The chemical problem at this site is how to cover a few hydrophobic side chains that lie among many charged ones. The target is ribosome-binding factor A from Anatilimnocola, possibly a single domain of it. Its helices, a short strand and nearby loops present leucines and alanines among aspartates, glutamates and some arginines, and a binder has to accommodate that mixture. All structures and outcomes described here are computed, and none has been measured.

The target sequence is: MRSLCADLSAEDGVDPRLLARGGNTDDRRKTWQLCSQVHDSLRLILAEAADERLQALEVREVLPVPNAAQLLVLLVPLDPLGDEERQATEAALNSAAGWIRSEVTRDITRKRAPRLLLQLLPGVPKTVS

The starting design, a 63-residue minibinder, is: RRPIPFSPKDLFRLLHRIAKRGDREKYRRVYDRLAAQYSSPEMREFFEWMRRYLEEILRELEQ

The two are predicted to dock like this:
């Protein structure tokens, strides 16, 4: 879906020729394909979750940070959350993180599943060492 | 709290993902939660086809 022609592979307004000028274009393309696959998988996984707080999250974006081994997942609640609801939602995400990664791993065809950093917007990423 | 609105194609993909695993209880639970959003008459034929197709997958896996 993202690949229309070589000049248009970067859909966020970044010129792909500049990004690939000194690097491997195949690796860049495969990384974007992975992000797209993970994004699509996460939309379904969250909708399948038993916890209503997870069911109410939209996947805004999946980005390599810095590459295909670790992906940042930006999540946005459908309705504004108060402080207590945000904390409960973050706790629910932390509790489900293993399940979410396992489900993504089942949906993708790579030998090694990427690490996923789940960030509830607006907020600070929850980093796990 | 309201579920995220899915297109009918997305609902099919979600239920298909569950059906391929043979998890009939989860399939029914997710179907009951989400299918009511898509009760328009013009989509009725699509949903009937979807149900028959996905339930056949479940049936084949249970044999």

The binder begins with a loop that lies across the target's Ala56, Leu57, Glu58 and Leu78. Its first helix runs along the target's Leu44 and Glu48 and extends arginines toward Glu103 and Asp107. From its second helix, Lys26 reaches the target's Glu48 and Arg33 reaches Ala47 and Gln55. Each round changes the incumbent, the best design so far, and is judged against it.

Round 1 makes D10E in the binder's first helix, and predicted binding is essentially unchanged. Aspartate and glutamate both form a salt bridge with the target's Arg43, so the extra methylene seems to be tolerated. The binder's Pro5 and Phe6 also pick up contacts with Arg43, to no evident advantage. The starting design remains the incumbent.

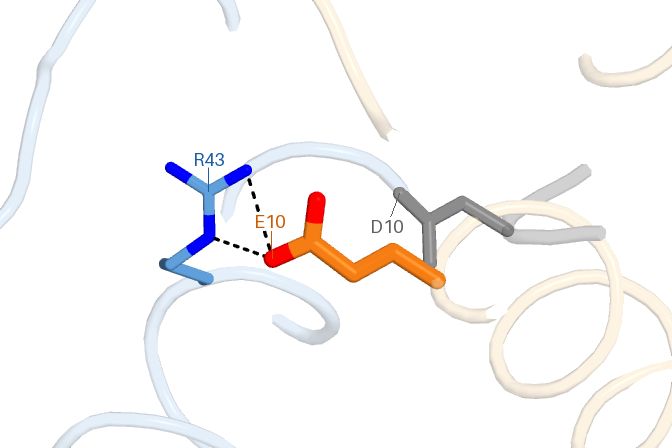
D10E beside the target's Arg43, with the old side chain in gray, the new one in orange and target residues in blue. The close-ups each come from a single predicted structure, whose polar contacts are dashed; only those that persist from model to model count as bonds in the text.

Round 2 combines R1L and I4V in the opening loop, for a large predicted gain. Leu1 gives up the arginine's contact with the target's Ala56 and its salt bridge to Glu85, and rests against Glu52 and Arg53. Val4 keeps the isoleucine's contacts with the target's Leu57 and Glu58, leaves Leu78, and adds Ala56 and a backbone-to-backbone hydrogen bond with Gln55. Meanwhile the binder's Arg2 takes up Leu78, Pro3 meets Gln55, and Arg21 pairs with Asp107. The loop appears to settle more closely along the target, though the credit cannot be divided between the changes. Both are carried forward in the new incumbent.

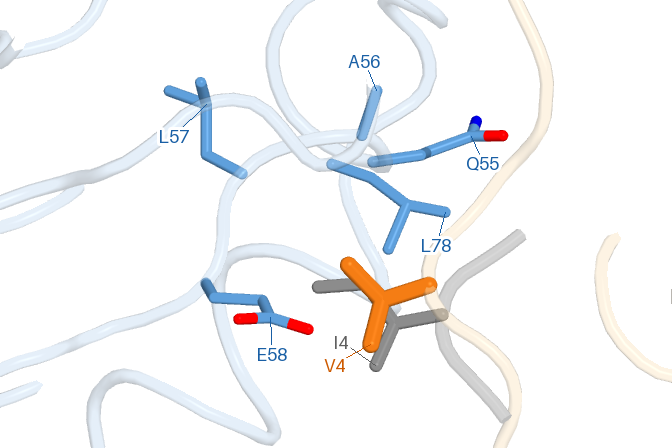
I4V among the target's Gln55, Ala56, Leu57, Glu58 and Leu78.

With R33Q in round 3, the design is predicted to bind more weakly. Arg33, on the binder's second helix, hydrogen-bonds to the backbone of the target's Ala47 and to Gln55, which it also lies against. The shorter glutamine only grazes Gln55, suggesting that it cannot span the gap. New contacts from the binder's Arg29 and Val30 around the target's Glu48 do not make up the difference, and Arg33 stays.

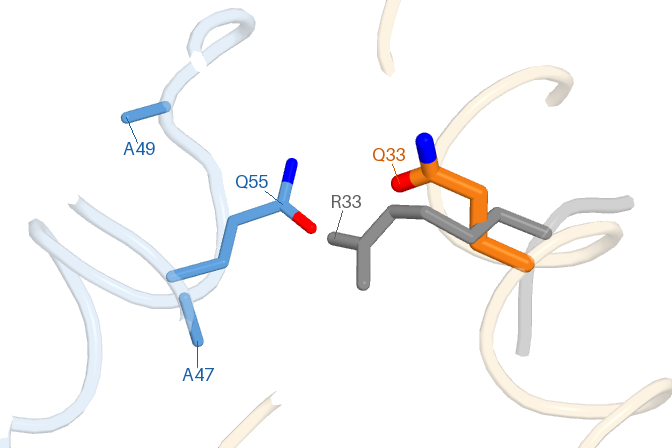
R33Q near the target's Ala47, Ala49 and Gln55.

Round 4 puts R33P at the same position and scores far below the incumbent. No reliable placement on the target emerges for this variant. Proline cannot donate the hydrogen bonds that arginine makes to the target's Ala47 and Gln55, and it may also distort the binder's second helix.

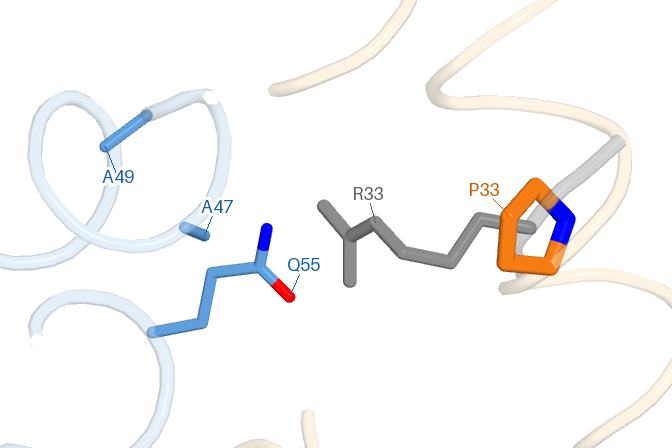
R33P with the target's Ala47, Ala49 and Gln55.

R29Q, in round 5, is expected to be a much weaker binder. Neither side chain at this second-helix position holds a steady contact with the target, so direct contacts do not explain the loss. The interface shifts elsewhere: the binder's Leu14 loses the target's Ala47 and Glu48, and Pro3 loses Gln55, while Arg21 and Lys26 form new polar contacts with Glu48. Arg29 may help indirectly, through its charge or by positioning its neighbours, and it is retained.

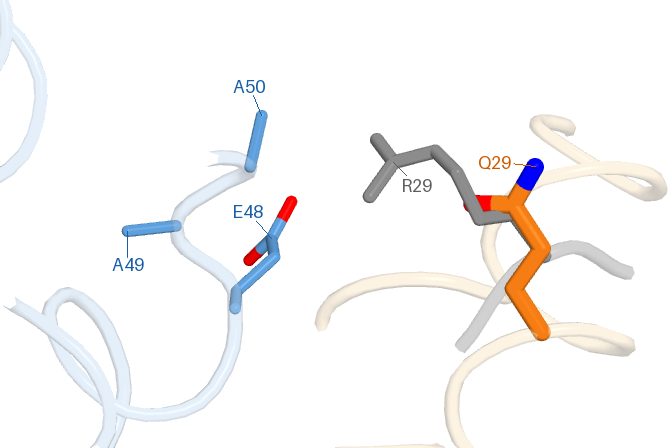
R29Q near the target's Glu48, Ala49 and Ala50.

Round 6 tries V4N in the loop and brings a large predicted loss. Val4 fits against the target's Ala56, Leu57 and Glu58 while its backbone bonds to Gln55, whereas the asparagine variant has no dependable pose. A polar amide is probably a poor substitute in a spot where a hydrophobic side chain can be shielded from water.

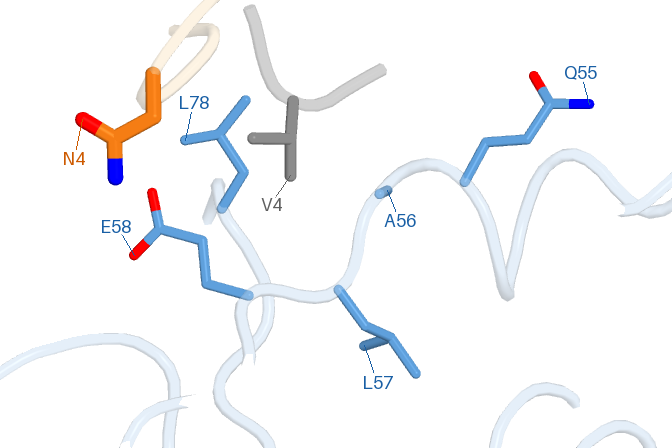
V4N overlaid on the incumbent's pose, with the target's Gln55, Ala56, Leu57, Glu58 and Leu78.

In round 7, V4M is predicted to impair binding severely. Methionine preserves the backbone hydrogen bond with the target's Gln55 and the contact with Glu58, and it reaches Leu78. However, it leaves Ala56 and Leu57, and the binder's Pro3 comes away from Gln55. Hydrophobicity alone is evidently insufficient: the compact, branched valine seems to seat the loop better than a long, flexible chain, and it stays.

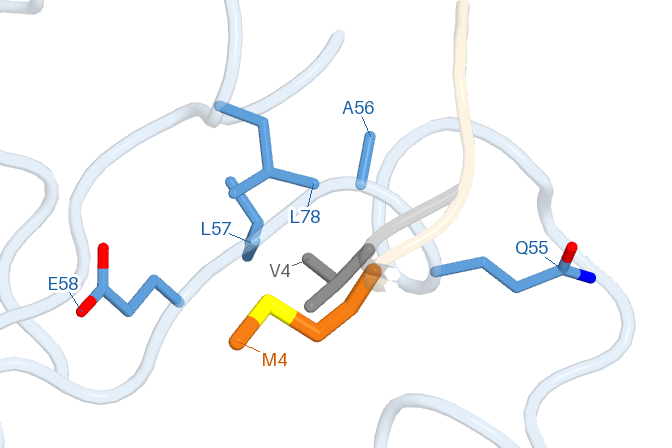
V4M against the target's Gln55, Ala56, Leu57, Glu58 and Leu78.

Round 8 pairs P3R in the loop with R17Y in the first helix, and the result is predicted to bind far more weakly. In the incumbent, Pro3 touches the target's Gln55, while Arg17 lies against Leu44 and forms salt bridges with Glu48, Glu103 and Asp107. The variant cannot be placed with confidence. Removing a positive charge from that acidic cluster is a plausible cause, but this round alone cannot separate the changes.

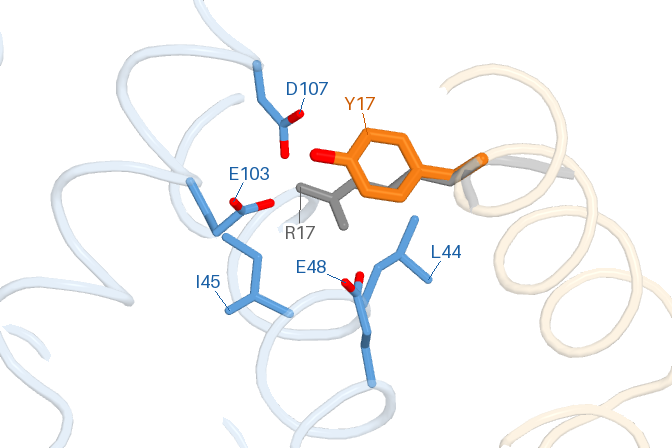
R17Y laid onto the incumbent's pose, among the target's Leu44, Ile45, Glu48, Glu103 and Asp107.

F6W and R21E together, in round 9, score far below the incumbent. The loop's Phe6 had rested on the target's Ala47, and the first helix's Arg21 had paired with Glu103 and Asp107 despite lying against the like-charged Arg106. The variant's binding geometry is uncertain. Glutamate would face those acids with a repelling charge, and tryptophan may be too bulky beside Ala47, so either change could be responsible.

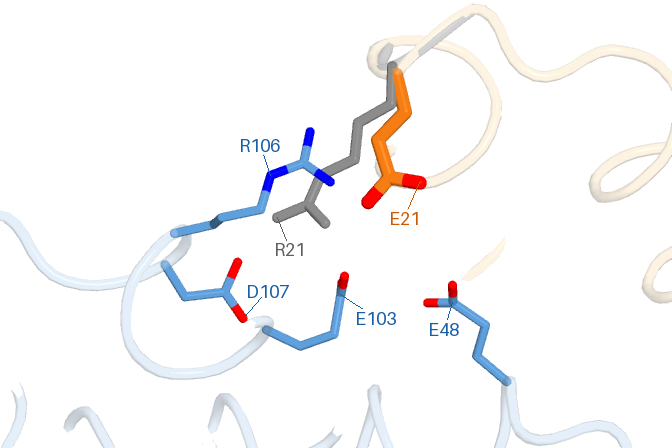
R21E superposed on the incumbent's pose, near the target's Glu48, Glu103, Arg106 and Asp107.

Round 10 makes R17Y alone, which is expected to be a far weaker binder. Again no convincing pose emerges, so this change is enough to produce a loss like that of round 8. Tyrosine offers a ring and a hydroxyl, but no positive charge to replace arginine's pairing with the target's Glu48, Glu103 and Asp107.

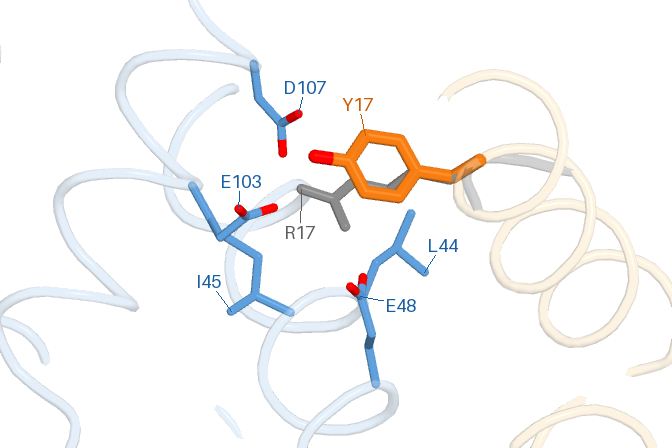
R17Y by itself on the incumbent's pose, with the target's Leu44, Ile45, Glu48, Glu103 and Asp107.

Round 11 introduces L14N and I18E in the first helix, with a large predicted loss. The binder's Leu14 covers the target's Leu44, Ala47 and Glu48, and Ile18 also leans on Glu48. The variant finds no well-defined position. Together the changes turn a hydrophobic face polar and put an acid beside an acid, both likely to be costly, though their shares are unknown. Leu14 and Ile18 remain.

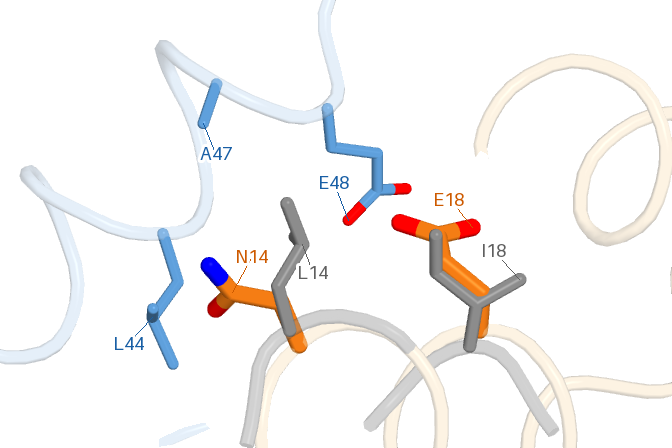
L14N and I18E overlaid on the incumbent's pose, facing the target's Leu44, Ala47 and Glu48.

The combination of L1E and K26R in round 12 is predicted to impair binding greatly. In the incumbent, Leu1 touches the target's Glu52 and Arg53, and Lys26 lies along Glu48 and forms a salt bridge with it. With no trustworthy pose for the variant, the cause stays open. Glu1 could be repelled by the target's Glu52, or arginine's broader tip could fit poorly at Glu48 even though it keeps the charge.

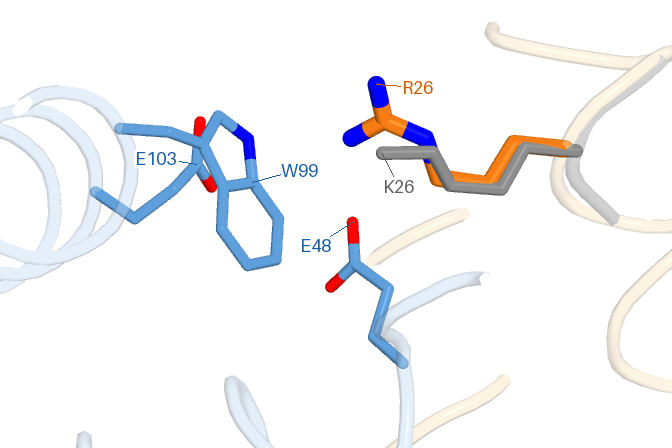
K26R placed on the incumbent's pose, near the target's Glu48, Trp99 and Glu103.

R13S, in round 13, is predicted to bind much more weakly. Arg13, on the first helix, forms a salt bridge with the target's Asp40 and covers Leu44, although it sits near the like-charged Arg43. Serine loses the bridge and hardly reaches Leu44. The long side chain and its charge appear to be worth more than any relief from repulsion, so Arg13 is kept.

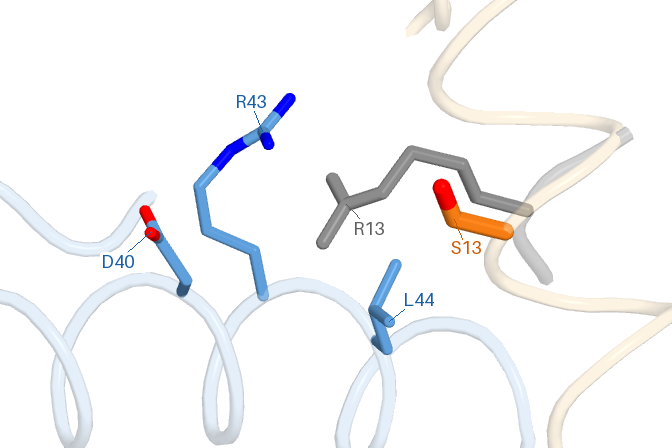
R13S beside the target's Asp40, Arg43 and Leu44.

Round 14 tests R17H and scores far below the incumbent. As with tyrosine, the variant has no reliable pose. Histidine is shorter than arginine and mostly uncharged at neutral pH, which supports the inference that the target's Glu48, Glu103 and Asp107 call for a long, positively charged partner.

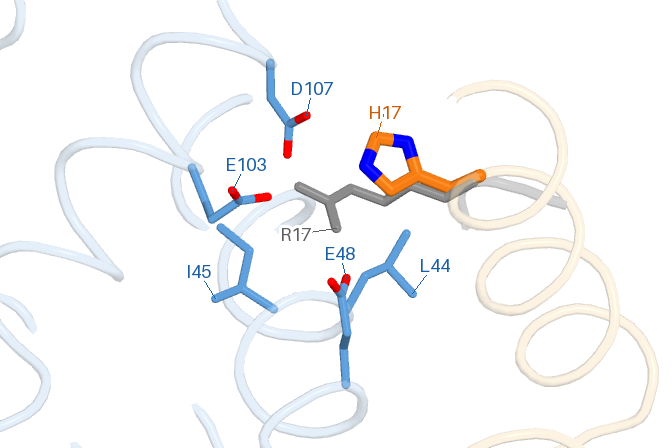
R17H laid onto the incumbent's pose, with the target's Leu44, Ile45, Glu48, Glu103 and Asp107.

Round 15 makes F6L in the loop, and it is predicted to improve binding. Leucine rests on the target's Ala47 just as phenylalanine does, and the only other difference is that the binder's Arg17 loses its contact with Leu44. These contacts do not account for the gain, although a smaller aliphatic side chain may fit more easily. Leu6 joins Leu1 and Val4 in the new incumbent.

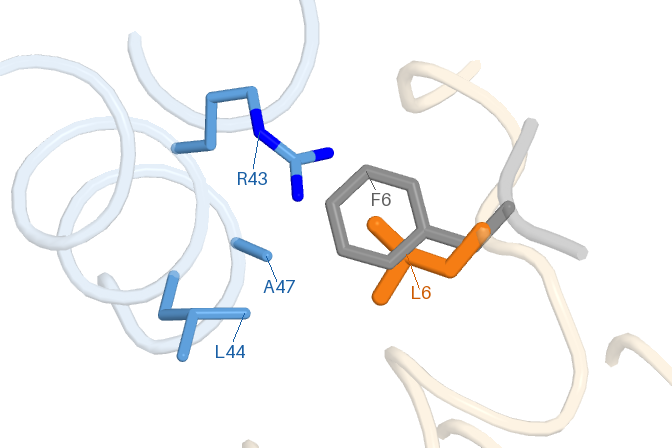
F6L near the target's Arg43, Leu44 and Ala47.

R33Y, in round 16, gives a large predicted loss. Tyrosine keeps the hydrogen bond to the backbone of the target's Ala47 and still lies against Gln55, but no longer hydrogen-bonds to it. Elsewhere, the binder's Leu1 gains contact with Glu52, and Arg17 packs less closely against Asp107. Glutamine, proline and tyrosine all lack arginine's charge and its bond to Gln55, so those features probably matter, though the contacts do not explain why tyrosine costs so much.

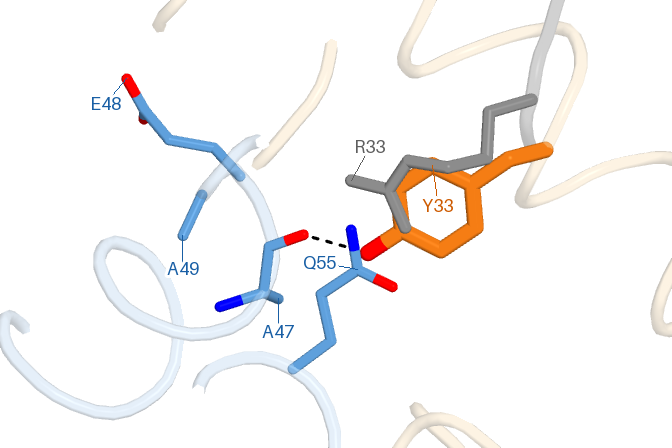
R33Y among the target's Ala47, Glu48, Ala49 and Gln55.

Round 17 combines P3R with F12Y and is expected to be a weaker binder. Arg3 keeps proline's contact with the target's Gln55 and adds a hydrogen bond, while position 12, in the first helix, has no lasting target contact with either ring. The binder's Leu1 also gains Glu52, and Arg21 pairs with Glu48. The added contacts leave the loss unexplained. Proline's rigidity may help shape the loop, or the tyrosine may disturb the binder itself, and neither change is kept.

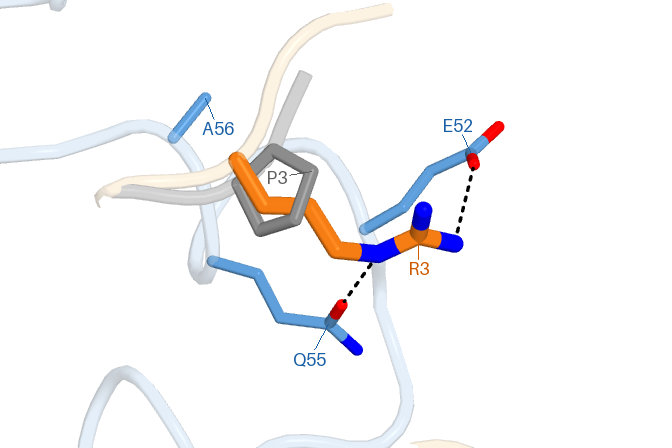
P3R beside the target's Glu52, Gln55 and Ala56.

With L1F and R13T, round 18 scores below the incumbent. Phe1 keeps leucine's current contacts with the target's Arg53 and Ala56 and spreads onto Glu52, Leu81 and Glu85. Thr13 still touches Leu44, which the binder's Asp10 now meets too. However, the binder's Pro3 loses Gln55, Ile18 loses Glu48, and Arg17 loses its salt bridge with Glu103. Wider contact at the tip seems to come with a looser fit elsewhere, but neither change can be singled out, and both are dropped.

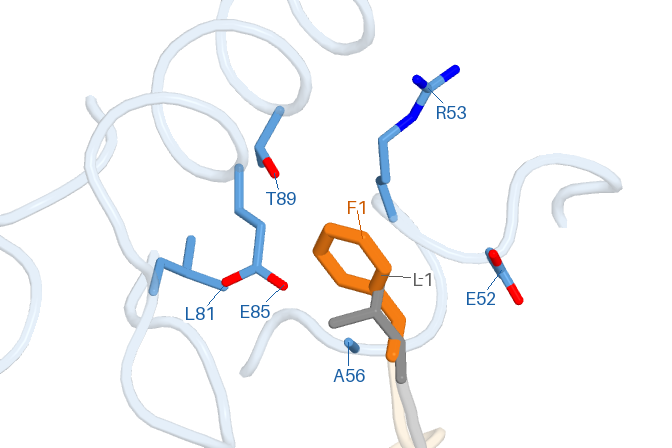
L1F among the target's Glu52, Arg53, Ala56, Leu81, Glu85 and Thr89.

The best design overall is the one from round 15, which carries R1L, I4V and F6L. It has a confidently modelled interface and is predicted to bind far more tightly than the starting design.

Its sequence is: LRPVPLSPKDLFRLLHRIAKRGDREKYRRVYDRLAAQYSSPEMREFFEWMRRYLEEILRELEQ

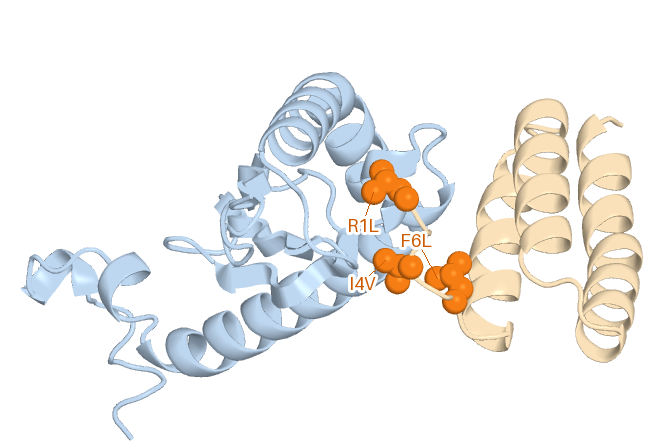
The final complex, with the target in pale blue, the binder in pale orange and the side chains that differ from the start as orange spheres.

For this target, the predictions favor a closely seated loop of modest hydrophobic side chains. Valine at binder position 4 fits against the target's Ala56, Leu57, Glu58 and Leu78, with its backbone bonded to Gln55, and leucine at position 6 suits Ala47. Leu1 and Pro3 complete that arrangement, though neither is tested alone.

On the helices, the predictions favor long, positively charged side chains: Arg17 at the target's Glu48, Glu103 and Asp107, Arg33 at Gln55 and the Ala47 backbone, and Arg13 over Leu44. Arg29 is worth keeping despite its lack of steady contact. Evidence from paired changes alone also supports hydrophobic Leu14 and Ile18 along the target's Leu44 to Glu48, Arg21 at Glu103 and Asp107, and Lys26 at Glu48. Either acid serves at binder position 10, opposite the target's Arg43.

The predictions argue against neutral replacements for the arginines at 13, 17, 29 and 33, against a polar or long, flexible side chain at 4 and, more tentatively, against acids facing the target's acidic cluster. Extra contacts do not in themselves bring a predicted gain, so each change is best judged by how the whole interface sits afterward.